Researcher: The site on our target, a peptidase S26 domain-containing protein from Alphaproteobacteria, mixes greasy side chains with positive charges and polar backbone. How does a nanobody cover such a surface while making up for the water it displaces?

The target sequence: MARGSLIFFEPPGSPLLDKHFGEGPHLFGKRVLGLPGDVVSHEGAQVRVNGRVVGTRLEQTRLGLRLSPGPEGLIPRGCYYVGSDHPRGFDSRYAEVGFACSGQILGSGRAIL

The starting nanobody: EVQLVESGGGLVQPGRSLTLSCAASGFTVSNYVVGWYRQAPGKQRELVAAIYGGEVLDIDSVRGRFTISRDNAKNSIYLQMNSLRPEDTALYYCARLPDPGFLGPFTPYWGQGTQVTVSS

Folding the sequences together gives this model.
């Protein structure tokens, strides 16, 4: 898995997912922004991977459900920080998604050229 | 109003091909993760293929045989199914999946499905 790769994965089950997306399956497509061994840090609402800002956390969803800060520190083997540059992206910046780890990943995107 | 209309199913012999179509309205297919699921009798609905942006997800059980594609001008997605086997017999659904770019209300939308039956 390379930085910038699109991966398709199933986030962990949670009441937040069920309230926003209904009964599964919940297939997400996100970009790999952090690799195993990279370091994730939060500075205020900013989320950084190896010092580079990769997103900003919101405090709650549009439905008013609270969002929790995602994991910090070293990204474990087989796990990835996934996300996008969308201001309201639901991704590894939040604990409700966390890192995308190998057991959750259905595959990586293949370009159609 | 969001709609997904599948077509192209039918009865075919093993080894033959079919193309399924999904006409979408009420949203732009290129902005979402869209895909095909199938459900065989007595089994759970399973993902067959997905497309997002310019990339596709290949599922191992059908890899090399099924190809998803998208026509943005027609706001449609397709599933080319080659080398069909009896175990591919199922109701095939087109779906708009959760939008990975948004944190707000989102309901997955499903079509009614199109039946594919593979038998000699």
């Amino acid at each position: 898995m390379a930085r910038g790769s699109l991966i398709f994965f199933e986030p962990p089950g949670s009441p937040l997912l069920d309230k926003h997306f209904g009964e599964g399956p919940h297939l997400f497509g996100k970009r790999v922004l952090g690799l195993p061994g990279d370091v994730v840090s939060h500075e205020g609402a900013q989320v950084r991977v190896n010092g580079r800002v990769v997103g900003t956390r919101l405090e709650q969803t549009r439905l008013g459900l609270r969002l929790s800060p995602g994991p910090e520190g070293l990204i474990p083997r087989g796990c990835y920080y996934v996300g996008s540059d969308h201001p309201r992206g639901f991704d590894s910046r939040y604990a409700e998604v966390g890192f995308a780890c190998s057991g959750q990943i259905l595959g990586s995107g293949r370009a159609i050229l | 109003e969001v709609q997904l209309v599948e077509s192209g199913g039918g009865l075919v012999q093993p080894g033959r091909s079919l193309t399924l179509s999904c006409a979408a309205s009420g949203f732009t297919v290129s902005n979402y993760v869209v895909g095909w699921y199938r459900q065989a009798p007595g089994k759970q609905r399973e993902l067959v293929a997905a497309i997002y942006g310019g990339e596709v997800l290949d599922i191992d059980s059908v890899r090399g045989r099924f190809t998803i594609s998208r026509d943005n001008a027609k706001n449609s997605i397709y599933l080319q199914m080659n080398s069909l086997r009896p175990e591919d017999t199922a109701l095939y659904y087109c779906a708009r999946l959760p939008d990975p770019g948004f944190l707000g209300p989102f309901t997955p939308y499903w079509g009614q499905g199109t039946q594919v039956t593979v038998s000699s």

Modeller: Each design is compared with the baseline, the best one so far. All structures and binding outcomes here are computed predictions, not measurements. Numbering runs sequentially along each chain, without an antibody scheme.

Researcher: Is Tyr52→Ser + Thr107→Val + Pro108→Ala neutral for binding?

Modeller: No, it is predicted to be detrimental. Binder Tyr52 originally rests against target Leu6, and Pro108 against target Phe21, while Thr107 grazes target His20. Smaller side chains may sacrifice that packing, but no reliable pose emerges to confirm it.

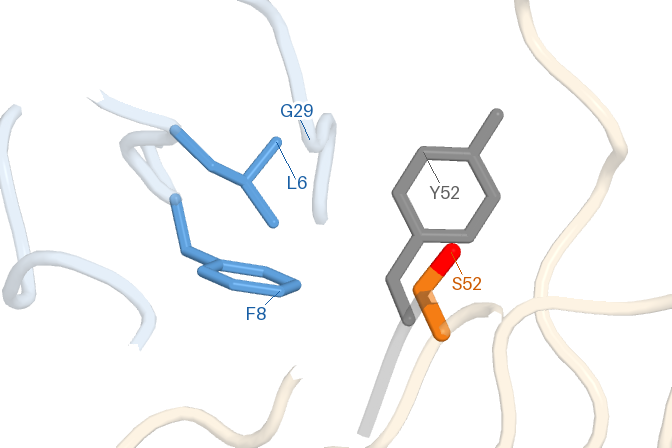
Tyr52→Ser near target Leu6, Phe8 and Gly29, with the old side chain gray, the new orange and target residues blue. Only one of the repeated predictions is pictured each time, with dashes for its possible hydrogen bonds; some don't hold up in repeat predictions, and the text doesn't count them.

Researcher: Does Leu57→Val + Gly101→Asp help or hurt?

Modeller: It helps in the prediction, and both carry forward. The pose shifts, and binder residue 57, in CDR2, trades target Leu106 for Leu6 and Ser108, plausibly because valine suits an extended strand. In CDR3, Asp101 packs against target His86, replacing a backbone hydrogen bond.

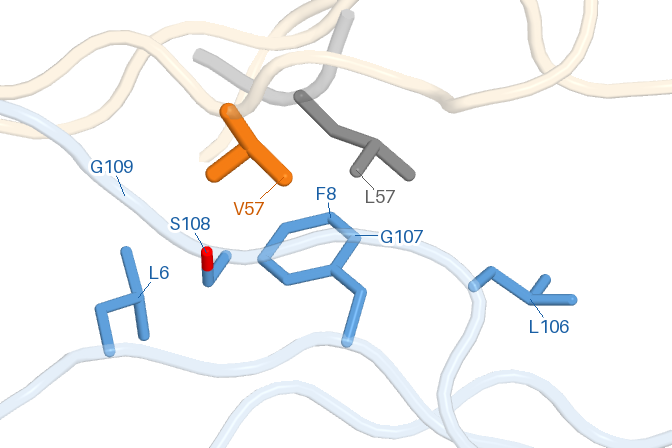
Leu57→Val among target Leu6, Phe8, Leu106 and Ser108.

Researcher: Should Val33→Ala + Phe102→Gly keep, gain or lose binding?

Modeller: It is expected to gain, and becomes the baseline. Binder Phe102 has no stable partner, whereas Gly102 hydrogen-bonds through its backbone to target Lys30, perhaps thanks to glycine's flexibility. Ala33 eases away from target Phe8.

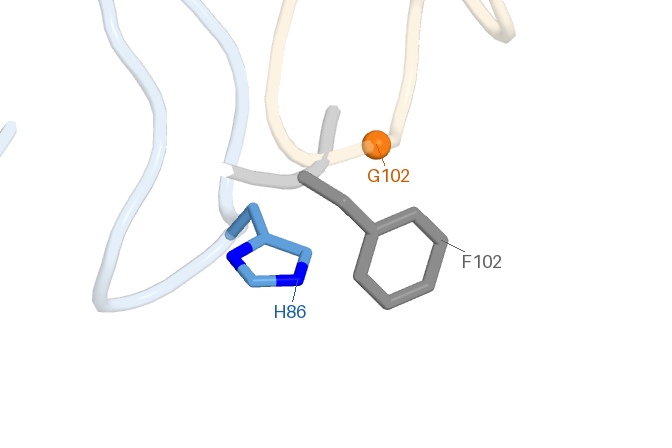
Phe102→Gly near target His86, with the old binder overlaid on the new pose.

Researcher: Is Glu55→Ile + Pro100→Met likely to strengthen binding?

Modeller: No, predicted binding weakens greatly. Ile55 adds packing but forfeits the salt bridge to target Arg31, possibly leaving that charge poorly compensated. Binder residue 100 also moves from target Leu6 to Phe8, so either replacement could be responsible.

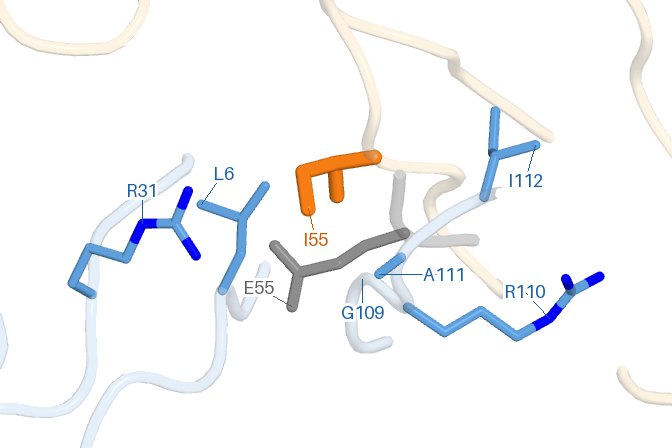
Glu55→Ile beside target Leu6, Arg31 and Arg110.

Researcher: Is Ala33→Val + Pro100→Glu a gain-of-affinity change?

Modeller: No, computed affinity falls sharply. Val33 regains target Phe8, but binder residue 100 leaves target Leu6 and Gly29 for His86. Binder Gly102 loses its bond to target Lys30, suggesting a disturbed loop.

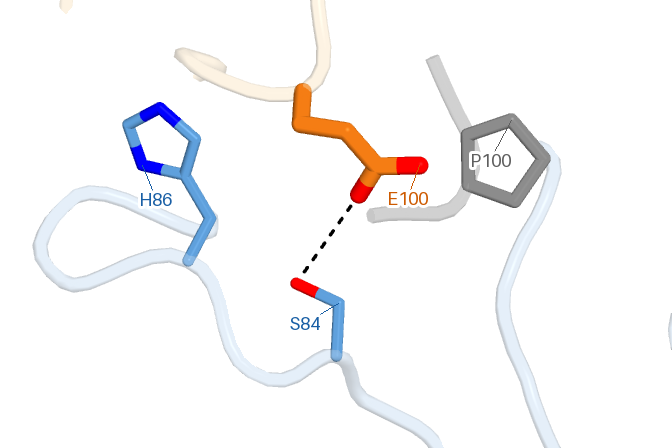
Pro100→Glu near target Ser84 and His86, old binder overlaid.

Researcher: Is Pro100→Asp + Asp101→Glu a neutral change?

Modeller: No, it is modelled as strongly detrimental. Asp100 forms a salt bridge with target Lys30, but binder Gly102 and Leu103 lose their backbone bonds to that lysine, apparently a poor exchange. Glu101 only brushes target His86.

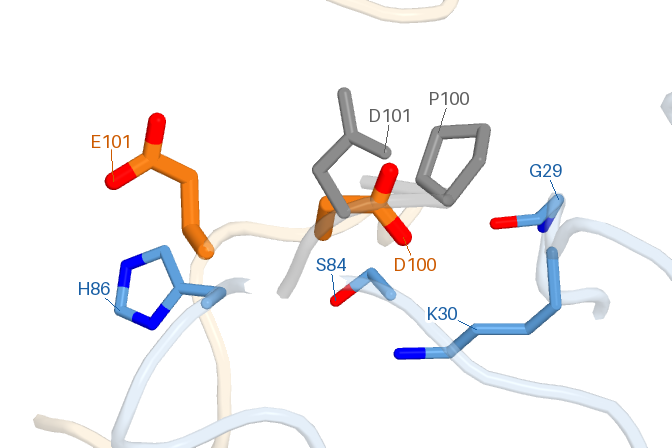
Pro100→Asp + Asp101→Glu near target Lys30, Ser84 and His86, old binder overlaid.

Researcher: Does Pro98→Asp + Asp101→Gly + Leu103→Ile help or hurt?

Modeller: It helps predicted binding greatly, and all three join the baseline. Gly101 recovers its backbone bond to target His86, and Ile103 adds packing there. Asp98 gives up proline's contact with target Leu27, while binder Phe106 gains a backbone bond to that leucine and packs against target Phe8. Removing proline may let CDR3 settle differently, though no replacement is isolated.

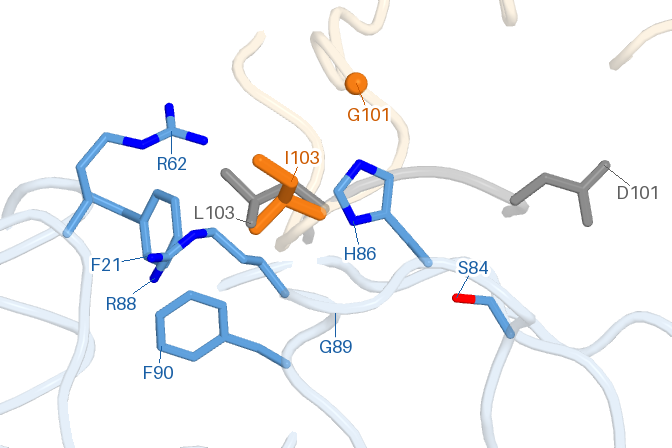
Leu103→Ile + Asp101→Gly near target His86, Arg88 and Phe90.

Researcher: Would Tyr52→Met + Asp58→Leu + Gly104→Asn keep, gain or lose binding?

Modeller: A large loss is expected, with no dependable pose to inspect. The design removes an aromatic ring from target Leu6 and the binder aspartate that pairs with target Arg110, and Asn104 may crowd the loop.

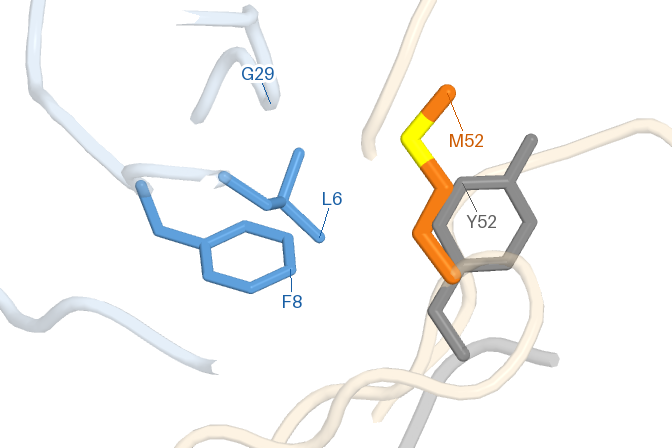
Tyr52→Met near target Leu6, Phe8 and Gly29.

Researcher: Is Glu55→Asp + Leu97→His + Gly104→Asn likely to strengthen binding?

Modeller: No, modelled binding is far weaker. Asp55 keeps the charge but loses target Arg31, perhaps for lack of reach. His97 finds no lasting partner, Asn104 meets target Phe21, and the pose shifts, obscuring the cause.

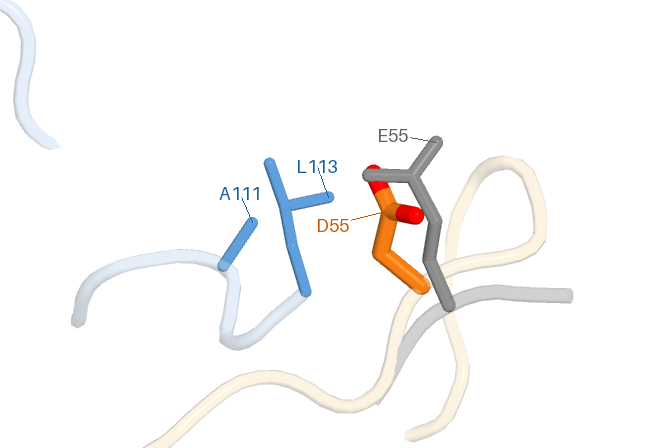
Glu55→Asp near target Ala111 and Leu113, old binder overlaid.

Researcher: Does Gly102→Ala + Pro105→Leu raise affinity?

Modeller: No, predicted affinity drops steeply. Binder Pro105 nestles against the rings of target Phe21, His26 and Phe28, and leucine holds none of them in the shifted pose. Ala102 may also restrict the turn, since neighbouring Ile103 loses its bond to target Lys30.

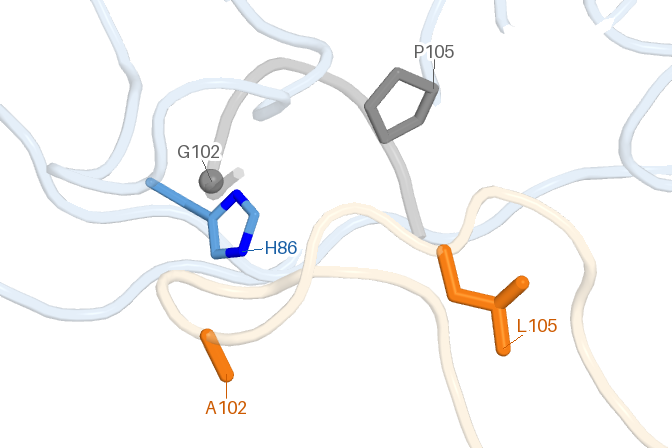
Gly102→Ala + Pro105→Leu with target His86, old binder overlaid.

Researcher: Is Val56→Leu + Asp58→Leu neutral?

Modeller: No, it is computed to be detrimental. Target Arg110 loses both valine's packing and aspartate's salt bridge, although its backbone bond survives. Binder Arg63 now lies near it, probably adding repulsion.

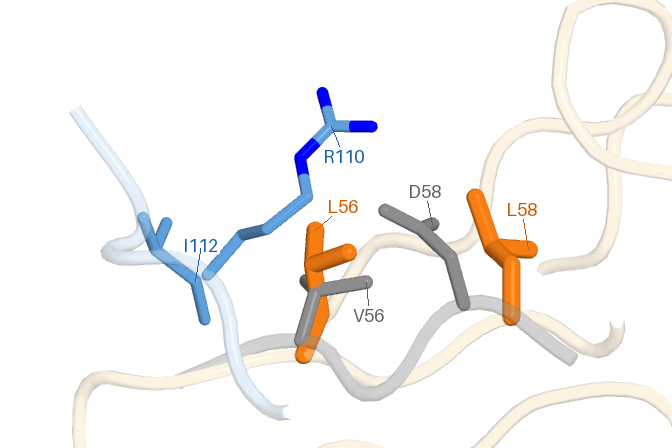
Val56→Leu + Asp58→Leu beside target Arg110 and Ile112.

Researcher: Does Gly101→Glu + Gly104→Phe help or hurt?

Modeller: It hurts badly in the prediction. Glu101 hydrogen-bonds to target His86 and Phe104 lies against target Phe21, so the contacts don't explain the loss. The loop may need glycine's compactness or backbone angles.

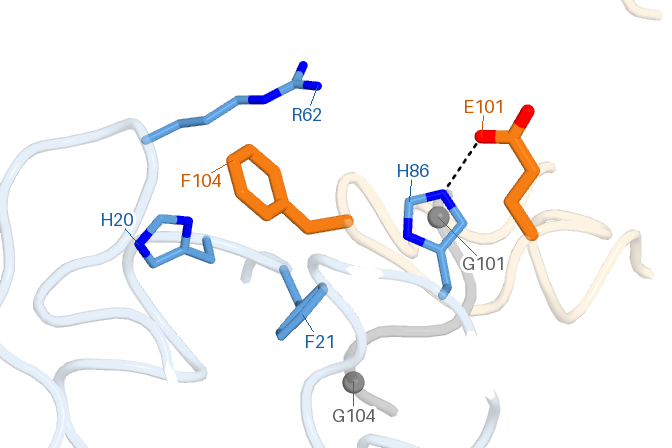
Gly101→Glu + Gly104→Phe near target Phe21 and His86, old binder overlaid.

Researcher: Should Val34→Met + Pro100→Glu keep, gain or lose binding?

Modeller: It is expected to gain, and both enter the baseline. Neither position steadily touches the target before or after, so contacts offer no explanation. The earlier design with Glu100 fares poorly, but there it replaces a proline still packed against the target and accompanies Val33. Context seems to matter.

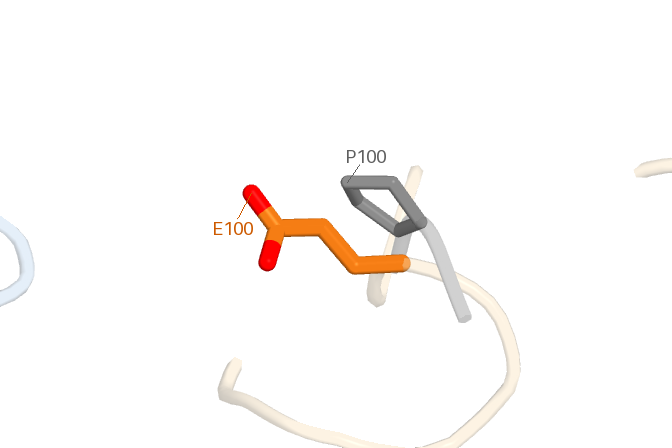
Pro100→Glu, with no target residue close enough to draw.

Researcher: Is Gly101→Glu + Phe106→Leu likely to strengthen binding?

Modeller: No, it is predicted to weaken it. Leu106 retains target Phe8 and Leu27 but loses Phe28 and Gly29, suggesting that phenylalanine's broad ring covers this patch better. Binder residue 101 only skims target His86 either way.

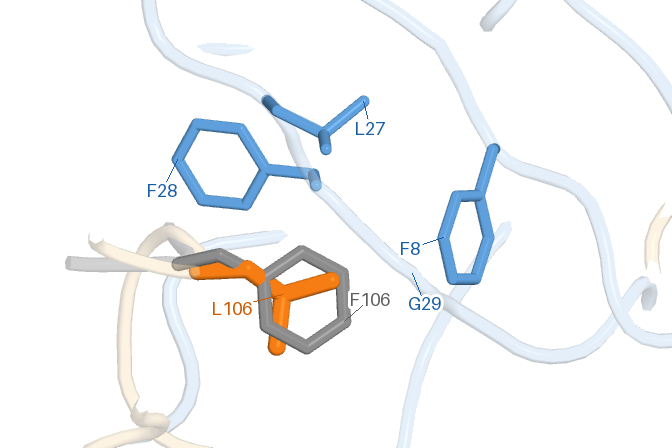
Phe106→Leu among target Phe8, Leu27, Phe28 and Gly29.

Researcher: Is Tyr52→Ile + Gly104→Thr a gain-of-affinity change?

Modeller: No, computed affinity is much lower. Ile52 scarcely reaches target Leu6 and Phe8, which tyrosine covers. Thr104 meets target Phe21 while binder Ile103 loses its packing against target Phe90, so both replacements may contribute.

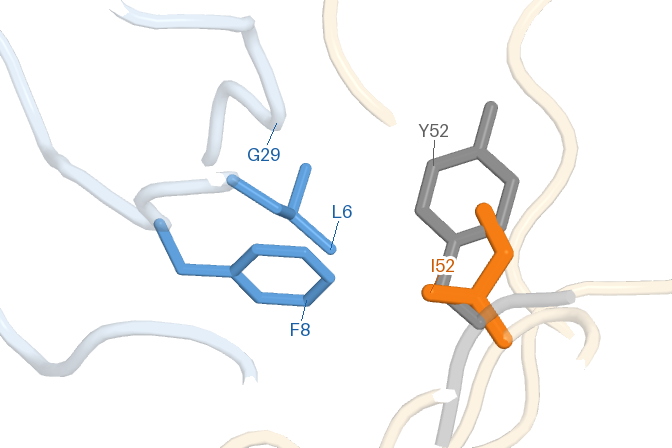
Tyr52→Ile near target Leu6, Phe8 and Gly29.

Researcher: Is Gly54→Tyr + Pro105→Trp neutral for binding?

Modeller: No, it is predicted to be very detrimental. Tyr54 keeps the backbone bond to target Ile112, but Trp105 lacks proline's contact with target His26. Its bulk may displace CDR3, which loses backbone bonds to target Lys30 and Phe90.

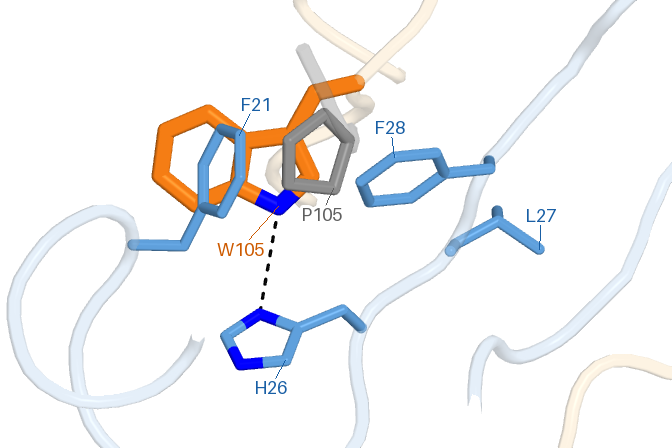
Pro105→Trp beside target Phe21, His26 and Phe28.

Researcher: Does Glu55→Trp + Ile103→Gln help or hurt?

Modeller: Neither: modelled binding is about the same, and the baseline stays. Trp55 loses the salt bridge but packs broadly, including against target Arg31, which may compensate. Gln103 preserves the backbone bonds to target Lys30 and Phe90.

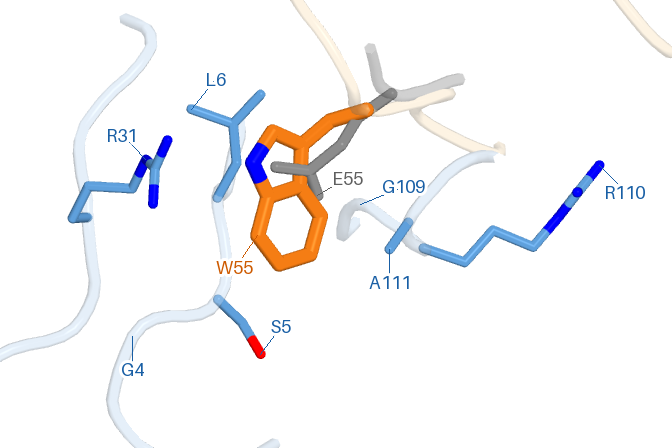
Glu55→Trp among target Ser5, Leu6, Arg31 and Arg110.

Researcher: Would Gly54→Arg + Ile103→Leu + Pro105→Ser keep, gain or lose binding?

Modeller: It is expected to lose. Leu103 gives up packing and backbone pairing with target Phe90, and Ser105 lets go of target His26, suggesting a looser CDR3. Arg54 retains the bond to target Ile112.

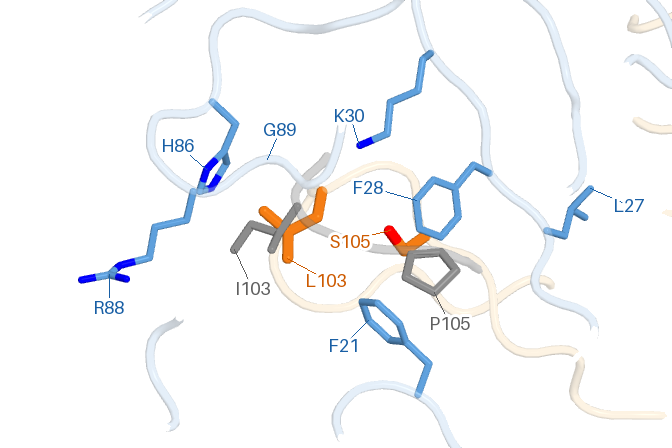
Ile103→Leu + Pro105→Ser near target Phe21, Phe28, Lys30 and His86.

Researcher: Which design is best overall?

Modeller: The one carrying Val33→Ala + Val34→Met + Leu57→Val + Pro98→Asp + Pro100→Glu + Phe102→Gly + Leu103→Ile, with residue 101 back to glycine. It is predicted to bind far better than the start, with a confidently modelled interface.

Its sequence: EVQLVESGGGLVQPGRSLTLSCAASGFTVSNYAMGWYRQAPGKQRELVAAIYGGEVVDIDSVRGRFTISRDNAKNSIYLQMNSLRPEDTALYYCARLDDEGGIGPFTPYWGQGTQVTVSS

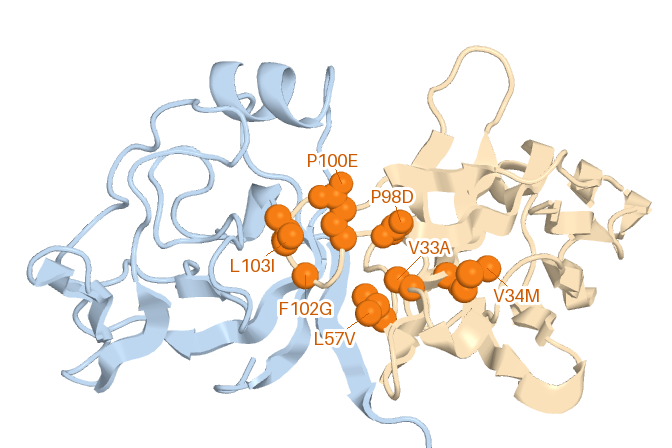
The final complex, target pale blue and binder pale orange, with side chains that differ from the start as orange spheres.

Researcher: What does this target want from a binder?

Modeller: The predictions favor backbone hydrogen bonds backed by close hydrophobic packing, though grouped replacements leave individual preferences as inferences. In and beside CDR2, binder residues 54, 56 and 60 pair with the backbone of target Ile112, Arg110 and Leu106. Aromatic Tyr52 and compact Val57 cover target Leu6 and Phe8, and acidic Asp58 balances target Arg110. Binder position 55 does best with a side chain reaching target Arg31, as glutamate and tryptophan do.

In CDR3, they favor glycine at 101, 102 and 104, isoleucine or possibly glutamine at 103 to hold target Lys30 and Phe90, proline at 105 against the target's aromatic cluster, and phenylalanine at 106 across target Phe8 and Phe28. They argue against enlarging those glycines, replacing that proline, removing the rings at binder positions 52 and 106, or adding a salt bridge at the expense of backbone bonds.